Interviewer: Which surface of the target does this antibody Fv cover?

Designer: A helical face, a neighbouring strand and nearby loops of a SLOG family protein from Antarcticirhabdus aurantiaca. All structures and binding effects here are inferred by computation, not observed.

Interviewer: The target sequence is: MVIFKRVLVCGSDRLGDWQGIFDALDALAAQFYEEATQLGAATHIIIIHEGRGRGVGGYADGWAVANRASVDEYPSEWMPAGTARNKRIFELAQPDVVLAFSCDSRCLHMVSLARKAGIAVHVLAASGRKRPQRRGRQQHRS

The starting binder is: VH: DVQLQESGPGLVKPSQSLSLTCSVTGYSISRLGMWNWIRQFPGNKLEWMGYIFWDGETGYNPSLKNRVSITRDTSKNQFFLKLNSVTAEDTARYYCTRIRVRSSYWGQGTLVTVSA VL: DIVMTQSQKFMSTSVGDRVSITCKASQNVRRLLAWYQQKPGQSPKLLIYSATNRQTGVPDRFTGSGSGTDFTLTINNMKSEDLADYFCQQLYSLPVTFGAGTKLELK

In silico complex, binder last:
């Protein structure tokens, strides 16, 4: 039995923290593998992003290649435009979880759609100025 | 379990309007969703006609040259197709659908014949 | 509009055969490609989503392959219940578009 996990990755193209994105995806993948093992199942991960040249999509795509995950890409030239675009992506892609990094207004709209649907959302804060990472943890205790 | 069912007249005269109803059960059309009309011509060609979102926003296939409108009545959990100025080329089986990447829901389809 | 071309309108086959149905997109549709089966008097039924993934309840003799512009639906060990029309569909852009279909027939 294979369990599919669909991870929508969105966020500002100002985000420079590819390691933060990879760490978050690694943690989610580990959680998914653990959950599937308890059910006697394997996991297949599908990364959903808005294109390699928009926001964090390139980093998410790179993670997918490195981890043998599938990719569902929805580039910026995709129709329809505006808020209808996000609604169609969400409807089609059916994410199980949303990872949001340094959200702009489009990413915040996607987060809103996910929360309204009861889908897990992880918003990873980052400013236009990236803070130095201390000892590899956002908390110095668990 | 989501189910869709089309209804409406099976015979329409040329130059008149085609009007169809999609009745949805098992899911509220006011919840997140994109609801479509698709038709299938004699010879099996499928054509997507347009959508209505859960919040009422619509979009249409440009090939229909603004003859199409899609509306809804959320209190009855129904959405509607209107196609104006029909000709014999509009004879087709009309489906209401919800199409997602991992799931696809289709009504049984209703045949509409445009004939004098 | 993205044109979906199924060059094989009809295919004659026998029970037990391996059958391959092709679909070509006029533009890159990534993996947003679906395969549908339609039997007489029925609505289309989703078989394969995201180019390669079988829908729940679809036998493993059905496999999808390809990405981008060139896609294939393969039926291994064809059975009489597999006689139907098969359509590809892209979900990459609006309007959603379909191939013209491939009809499987017994020899």
């Amino acid at each position: 039995m294979v369990i599919f996990k669909r991870v929508l990755v969105c966020g500002s193209d100002r985000l420079g923290d590819w390691q933060g994105i990879f760490d978050a995806l690694d943690a989610l993948a580990a959680q998914f593998y653990e959950e599937a093992t308890q059910l006697g199942a394997a996991t297949h991960i599908i990364i959903i992003h808005e294109g390699r040249g928009r926001g964090v999509g390139g980093y998410a795509d790179g993670w997918a290649v490195a981890n043998r995950a599938s990719v569902d890409e929805y580039p910026s030239e995709w129709m329809p435009a505006g808020t209808a675009r996000n609604k169609r992506i969400f409807e089609l892609a059916q994410p199980d979880v949303v990872l949001a990094f340094s959200c702009d207004s489009r990413c915040l709209h996607m987060v809103s759609l996910a929360r309204k649907a009861g889908i897990a959302v992880h918003v990873l804060a980052a400013s236009g100025r990236k803070r130095p990472q201390r000892r590899g943890r956002q908390q110095h205790r668990s | 379990d989501v189910q869709l069912q089309e209804s409406g007249p099976g015979l329409v005269k040329p130059s008149q309007s085609l009007s169809l109803t999609c009745s949805v059960t098992g899911y509220s059309i006011s919840r997140l969703g994109m609801w479509n009309w698709i038709r299938q011509f004699p010879g099996n060609k499928l054509e997507w006609m347009g959508y209505i979102f859960w919040d009422g926003e619509t979009g249409y296939n440009p090939s229909l040259k603004n003859r199409v409108s899609i509306t809804r009545d959320t209190s009855k959990n129904q959405f509607f197709l209107k196609l104006n100025s029909v000709t014999a080329e509009d004879t087709a089986r009309y489906y209401c659908t919800r199409i997602r990447v991992r799931s696809s829901y289709w009504g049984q389809g209703t045949l509409v014949t445009v004939s004098a | 509009d993205i044109v979906m071309t199924q060059s094989q309108k009809f295919m004659s086959t026998s029970v037990g055969d391996r059958v391959s149905i092709t679909c070509k997109a006029s533009q890159n549709v990534r993996r947003l490609l679906a395969w549908y089966q339609q039997k007489p008097g029925q609505s289309p039924k989703l078989l394969i989503y995201s180019a390669t993934n079988r829908q729940t309840g679809v036998p493993d003799r059905f496999t999808g392959s390809g990405s981008g512009t060139d896609f294939t639906l393969t039926i291994n060990n064809m059975k009489s219940e597999d006689l139907a029309d098969y359509f590809c569909q892209q979900l990459y852009s609006l309007p959603v578009t379909f191939g013209a279909g491939t009809k499987l027939e017994l020899k």

Numbering runs sequentially along each chain. HC and LC mark the binder's heavy and light chains; unmarked residues are the target's.

Take HC L to T at position 32 with LC L to F at position 94. The HC leucine rests against F90 and A117, the LC leucine against P80 and R88. Worth it?

Designer: Probably, yes. A gain is predicted, and both changes enter the baseline. The threonine keeps only A117, while the phenylalanine meets W78, R88 and L92. HC Y51 gains a hydrogen bond to R88, though two backbone bonds disappear elsewhere. The ring may fill this patch better, but neither change is isolated.

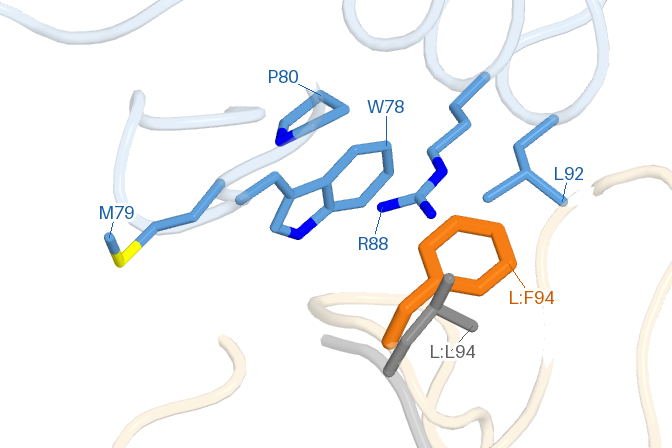
LC L to F at position 94, old side chain gray and new orange, with target W78, P80, R88 and L92 in blue. Each close-up shows one of several predicted models, with close polar atoms joined by dashes; the text goes by what most predictions agree on, which may be fewer bonds.

Interviewer: HC R100 forms a salt bridge with E91 and hydrogen bonds to the F90 and E91 backbone. LC R31 pairs with D72 and bonds to the V71 backbone. Is binding enhanced by HC R to Q at position 100 with LC R to L at position 31?

Designer: No, it is predicted to diminish. Glutamine hydrogen bonds to E91 and Q94, but leucine finds no lasting partner. Losing both charge pairs probably outweighs the new bonds.

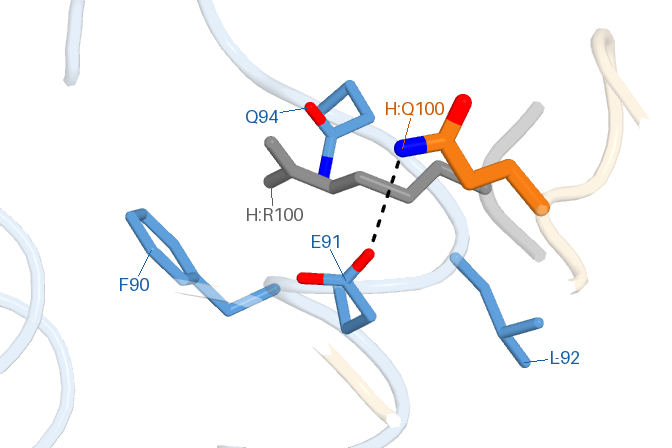
HC R to Q at position 100, with target F90, E91 and Q94.

Interviewer: Rank this against the baseline: HC G to K at position 33, LC R to A at position 31 and LC Y to V at position 92. The glycine grazes E91, the arginine holds D72 and V71, and the tyrosine touches P75.

Designer: The baseline is predicted to be far stronger. The variant cannot be placed reliably, so its contacts are unknown. Crowding by lysine or losing the D72 pairing could contribute.

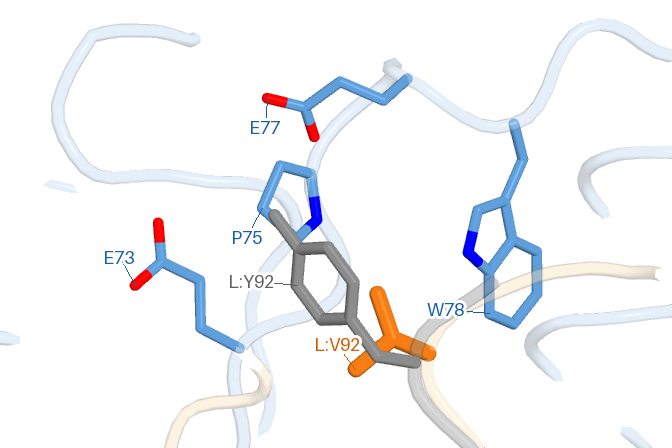
LC Y to V at position 92, overlaid on the earlier pose beside target P75 and W78.

Interviewer: HC D55 makes a salt bridge with K87. Is D to F at position 55 worth it?

Designer: Probably not; predicted binding falls steeply, and no dependable complex emerges. Phenylalanine cannot balance the lysine's positive charge, which suggests the acid matters here.

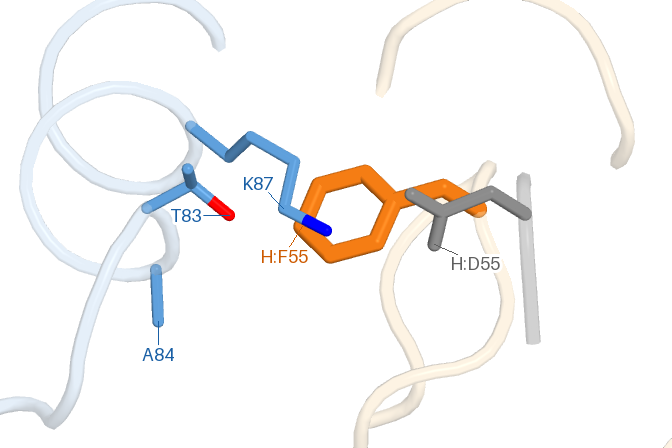
HC D to F at position 55, overlaid on the earlier pose near target T83, A84 and K87.

Interviewer: HC R98 pairs with E91. Does R to F at position 98 enhance binding?

Designer: No, modelled binding is diminished. The ring makes no stable contact. HC R100 loses its bonds to the F90 and E91 backbone while gaining one to Q94, and HC R102 loses its bond to Q94. The salt bridge may help position the whole loop.

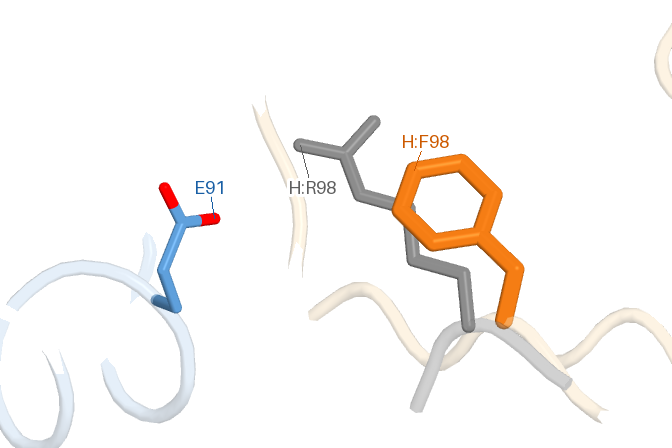
HC R to F at position 98, with target E91.

Interviewer: HC F53 lies against K87 and R88, and LC R30 pairs with E73. How does HC F to E at position 53 with LC R to A at position 30 rank against the baseline?

Designer: The baseline is far stronger in the prediction, which leaves the variant's placement uncertain. An acid near basic residues sounds attractive, but their long carbon stems may prefer a ring. Losing the E73 pairing could equally be responsible.

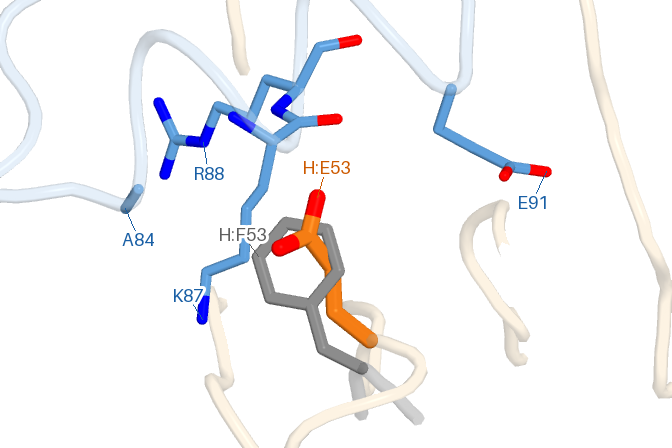
HC F to E at position 53, overlaid on the earlier pose beside target K87 and R88.

Interviewer: I'm thinking about HC W to Y at position 54, where tryptophan contacts K87 and L113. Worth it?

Designer: Probably, yes. Binding is predicted to improve, so tyrosine joins the baseline. It keeps K87 and trades L113 for K116. HC M34 regains a backbone bond to E91, while HC R100 and LC R31 each lose a bond. The smaller ring may sit more comfortably, though these mixed contacts don't settle why.

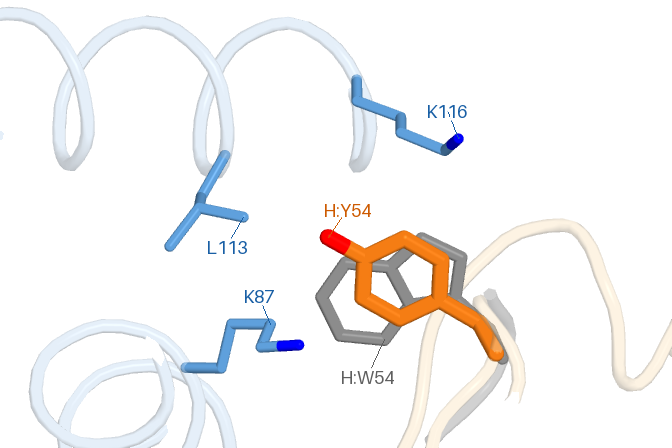
HC W to Y at position 54, with target K87, L113 and K116.

Interviewer: HC T32 touches K116 and A117, HC S103 bonds to Q94, and LC Y92 leans on P75 and W78, bonding to the latter. Is binding enhanced by HC T to I at position 32, HC S to N at position 103 and LC Y to G at position 92?

Designer: Yes, greatly enhanced in the prediction, and all three carry forward. Isoleucine adds F90, asparagine bonds to Q94, and glycine only skims the surface, while LC L32 now reaches W78. Better hydrophobic filling and more room around W78 are plausible, but the credit cannot be divided here.

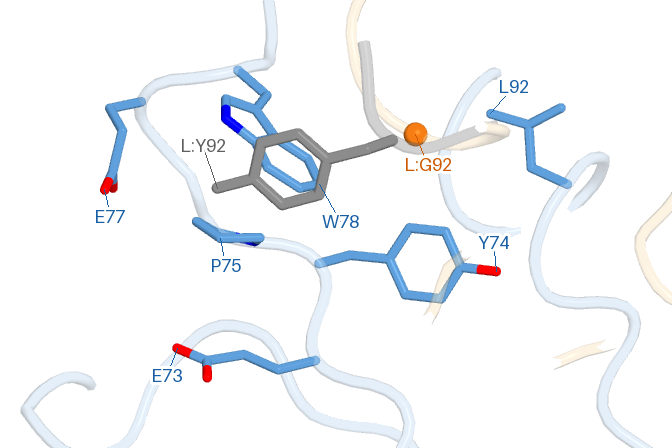
LC Y to G at position 92, with target Y74, P75 and W78.

Interviewer: HC Y54 now rests on K87, while LC R30 pairs with E73 and touches P75. Which binds more strongly, the baseline or HC Y to L at position 54 with LC R to F at position 30?

Designer: The baseline, by a wide predicted margin. The variant has no trustworthy pose. It gives up both a ring beside K87 and a salt bridge, and either might matter.

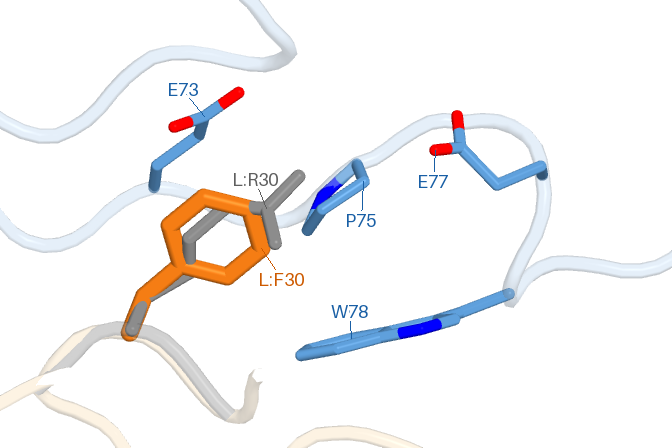
LC R to F at position 30, overlaid on the earlier pose near target E73 and P75.

Interviewer: LC L32 nestles against D72, Y74 and W78. Would L to Y at position 32 be worthwhile?

Designer: Probably not; a large fall in binding is predicted. Tyrosine adds hydrogen bonds to the E73 and Y74 backbone but loses W78. LC S50 also lets go of D72, LC L91 of L92, and HC R100 of F90. The larger side chain seems to win its bonds at the expense of the surrounding fit.

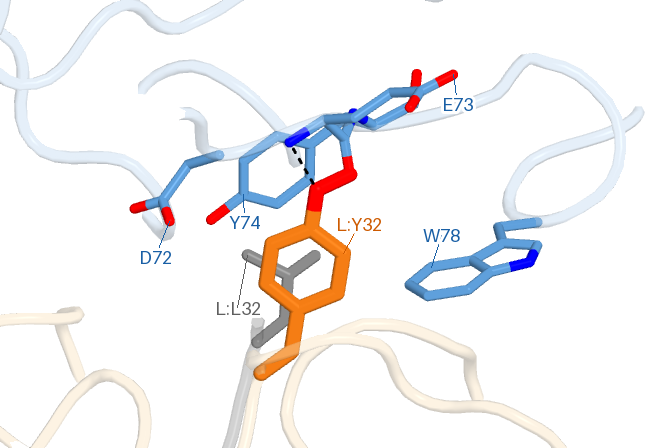
LC L to Y at position 32, with target D72, E73, Y74 and W78.

Interviewer: Consider HC Y to M at position 54, LC L to V at position 32 and LC G to S at position 92. The tyrosine meets K87, the leucine D72, Y74 and W78, and the glycine brushes Y74, W78, M79 and L92. Is binding enhanced?

Designer: No, it is expected to be greatly diminished, with no settled arrangement to inspect. Valine may be too short, and methionine lacks a flat ring, but those are guesses.

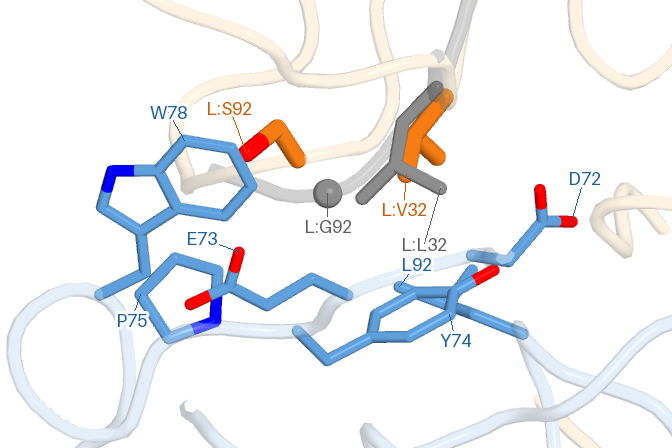
LC L to V at position 32 and G to S at position 92, overlaid on the earlier pose near target Y74 and W78.

Interviewer: Rank an LC variant against the baseline: L to F at position 33, G to F at position 92 and F to S at position 94. The leucine has no regular target contact, the glycine only glancing ones, and the phenylalanine covers R88 and L92.

Designer: The baseline is computed to bind far more strongly, and the variant's position is unresolved. Added bulk may crowd the loops, while serine probably leaves the phenylalanine's space unfilled.

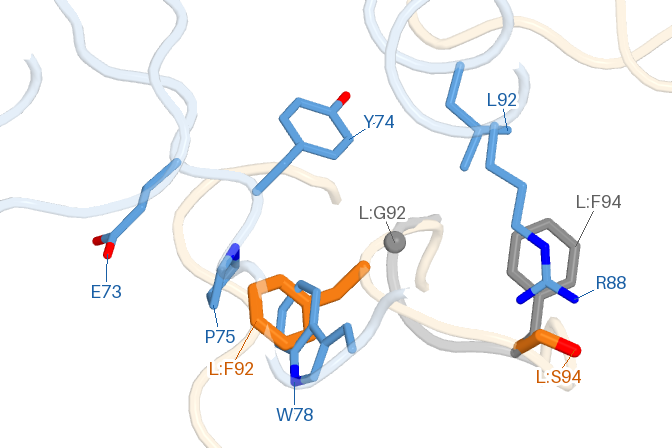
LC F to S at position 94 and G to F at position 92, overlaid on the earlier pose near target W78, R88 and L92.

Interviewer: What about HC R to N at position 98, LC R to Y at position 31 and LC L to M at position 91? The arginines pair with E91 and D72 respectively, and the leucine touches L92. Worth it?

Designer: Probably not; predicted binding drops sharply, without a credible pose. Removing two salt bridges is a likely cause, consistent with the earlier replacements of these arginines.

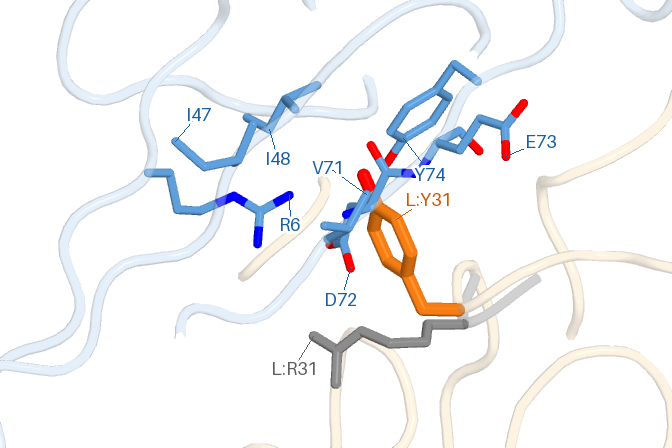
LC R to Y at position 31, overlaid on the earlier pose near target V71 and D72.

Interviewer: HC Y51 hydrogen bonds to R88, HC D55 pairs with K87, and LC G92 sits lightly near W78. Is binding enhanced by HC Y to F at position 51, HC D to Q at position 55 and LC G to N at position 92?

Designer: No, it is predicted to be much weaker, and no reliable contacts can be read. The missing hydroxyl and charge may loosen the hold on R88 and K87, and asparagine needs more room than glycine.

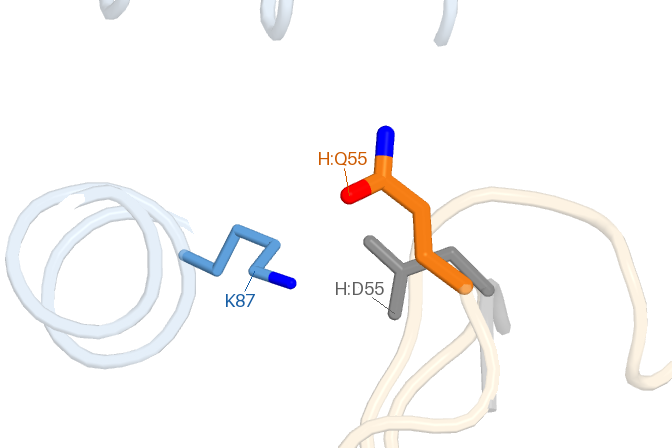
HC D to Q at position 55, overlaid on the earlier pose beside target K87.

Interviewer: HC N103 bonds to Q94. How does N to S at position 103 rank against the baseline?

Designer: They look equivalent in the prediction, so asparagine stays. Serine hardly reaches Q94, suggesting that bond adds little. This reversal also points to HC I32, LC G92 or both as the source of the earlier large gain.

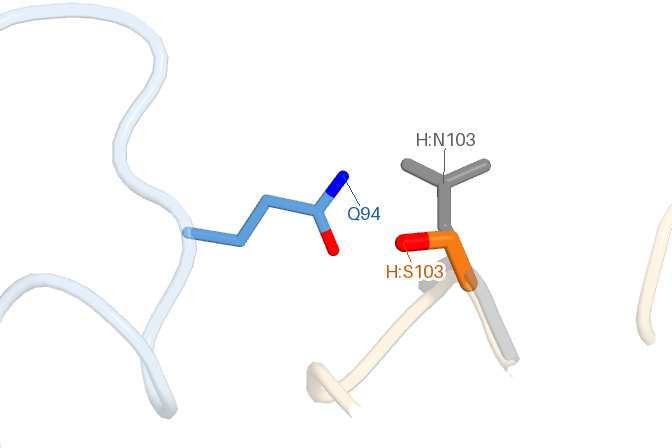
HC N to S at position 103, with target Q94.

Interviewer: HC D55 pairs with K87, while HC V101 touches R6 and A93 and shares a backbone hydrogen bond with L92. Are D to T at position 55 and V to G at position 101 worth making together?

Designer: Probably not; binding is predicted to fall a long way, leaving no convincing pose. The acid is lost again, and glycine, though capable of the backbone bond, removes packing and may make the loop too flexible.

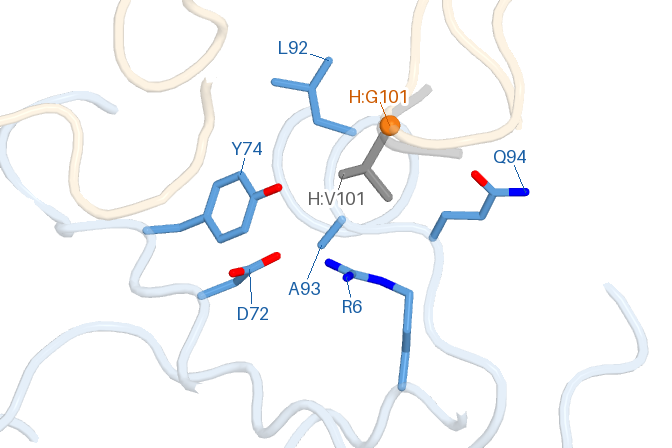
HC V to G at position 101, overlaid on the earlier pose near target R6, L92 and A93.

Interviewer: Which design comes out best overall?

Designer: The one carrying HC I32, HC Y54, HC N103, LC G92 and LC F94. It is predicted to bind far better than the start, with a confidently modelled interface. Its sequence is: VH: DVQLQESGPGLVKPSQSLSLTCSVTGYSISRIGMWNWIRQFPGNKLEWMGYIFYDGETGYNPSLKNRVSITRDTSKNQFFLKLNSVTAEDTARYYCTRIRVRNSYWGQGTLVTVSA VL: DIVMTQSQKFMSTSVGDRVSITCKASQNVRRLLAWYQQKPGQSPKLLIYSATNRQTGVPDRFTGSGSGTDFTLTINNMKSEDLADYFCQQLGSFPVTFGAGTKLELK

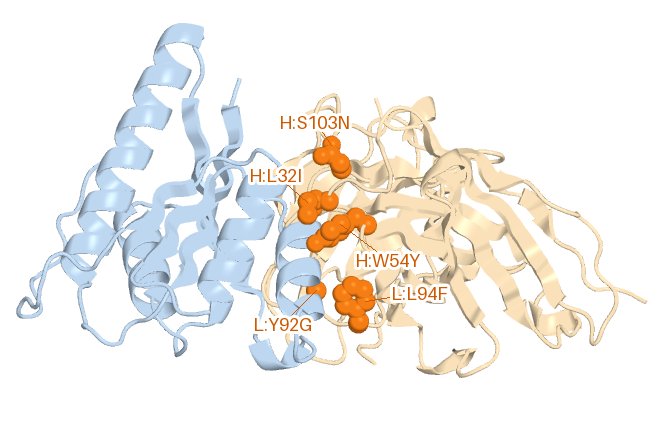
The whole final complex, target pale blue and binder pale orange, with side chains that differ from the start as orange spheres.

Interviewer: What does this target want from a binder?

Designer: The predictions favor matched charges: acids at HC 55 and 57 for K87, arginines at HC 98 and 100 for E91, and arginines at LC 30 and 31 for E73 and D72. Single changes support HC D55 and HC R98; the others rest on combined changes or, for HC E57, contacts alone.

Around those pairs, they favor aromatic rings at HC 51, 53 and 54 and LC 94 along K87 and R88, with tyrosine preferred to tryptophan at HC 54. Aliphatic side chains complete the modelled fit: HC I32 against F90 and A117, HC V101 against R6 and A93, and LC L32 against Y74 and W78. Glycine appears to suit LC 92, although that position never changes alone, and HC 103 accepts serine or asparagine.

The predictions argue against neutralizing the charge pairs, stripping away the rings, or enlarging LC L32 to tyrosine, even though it brings new hydrogen bonds.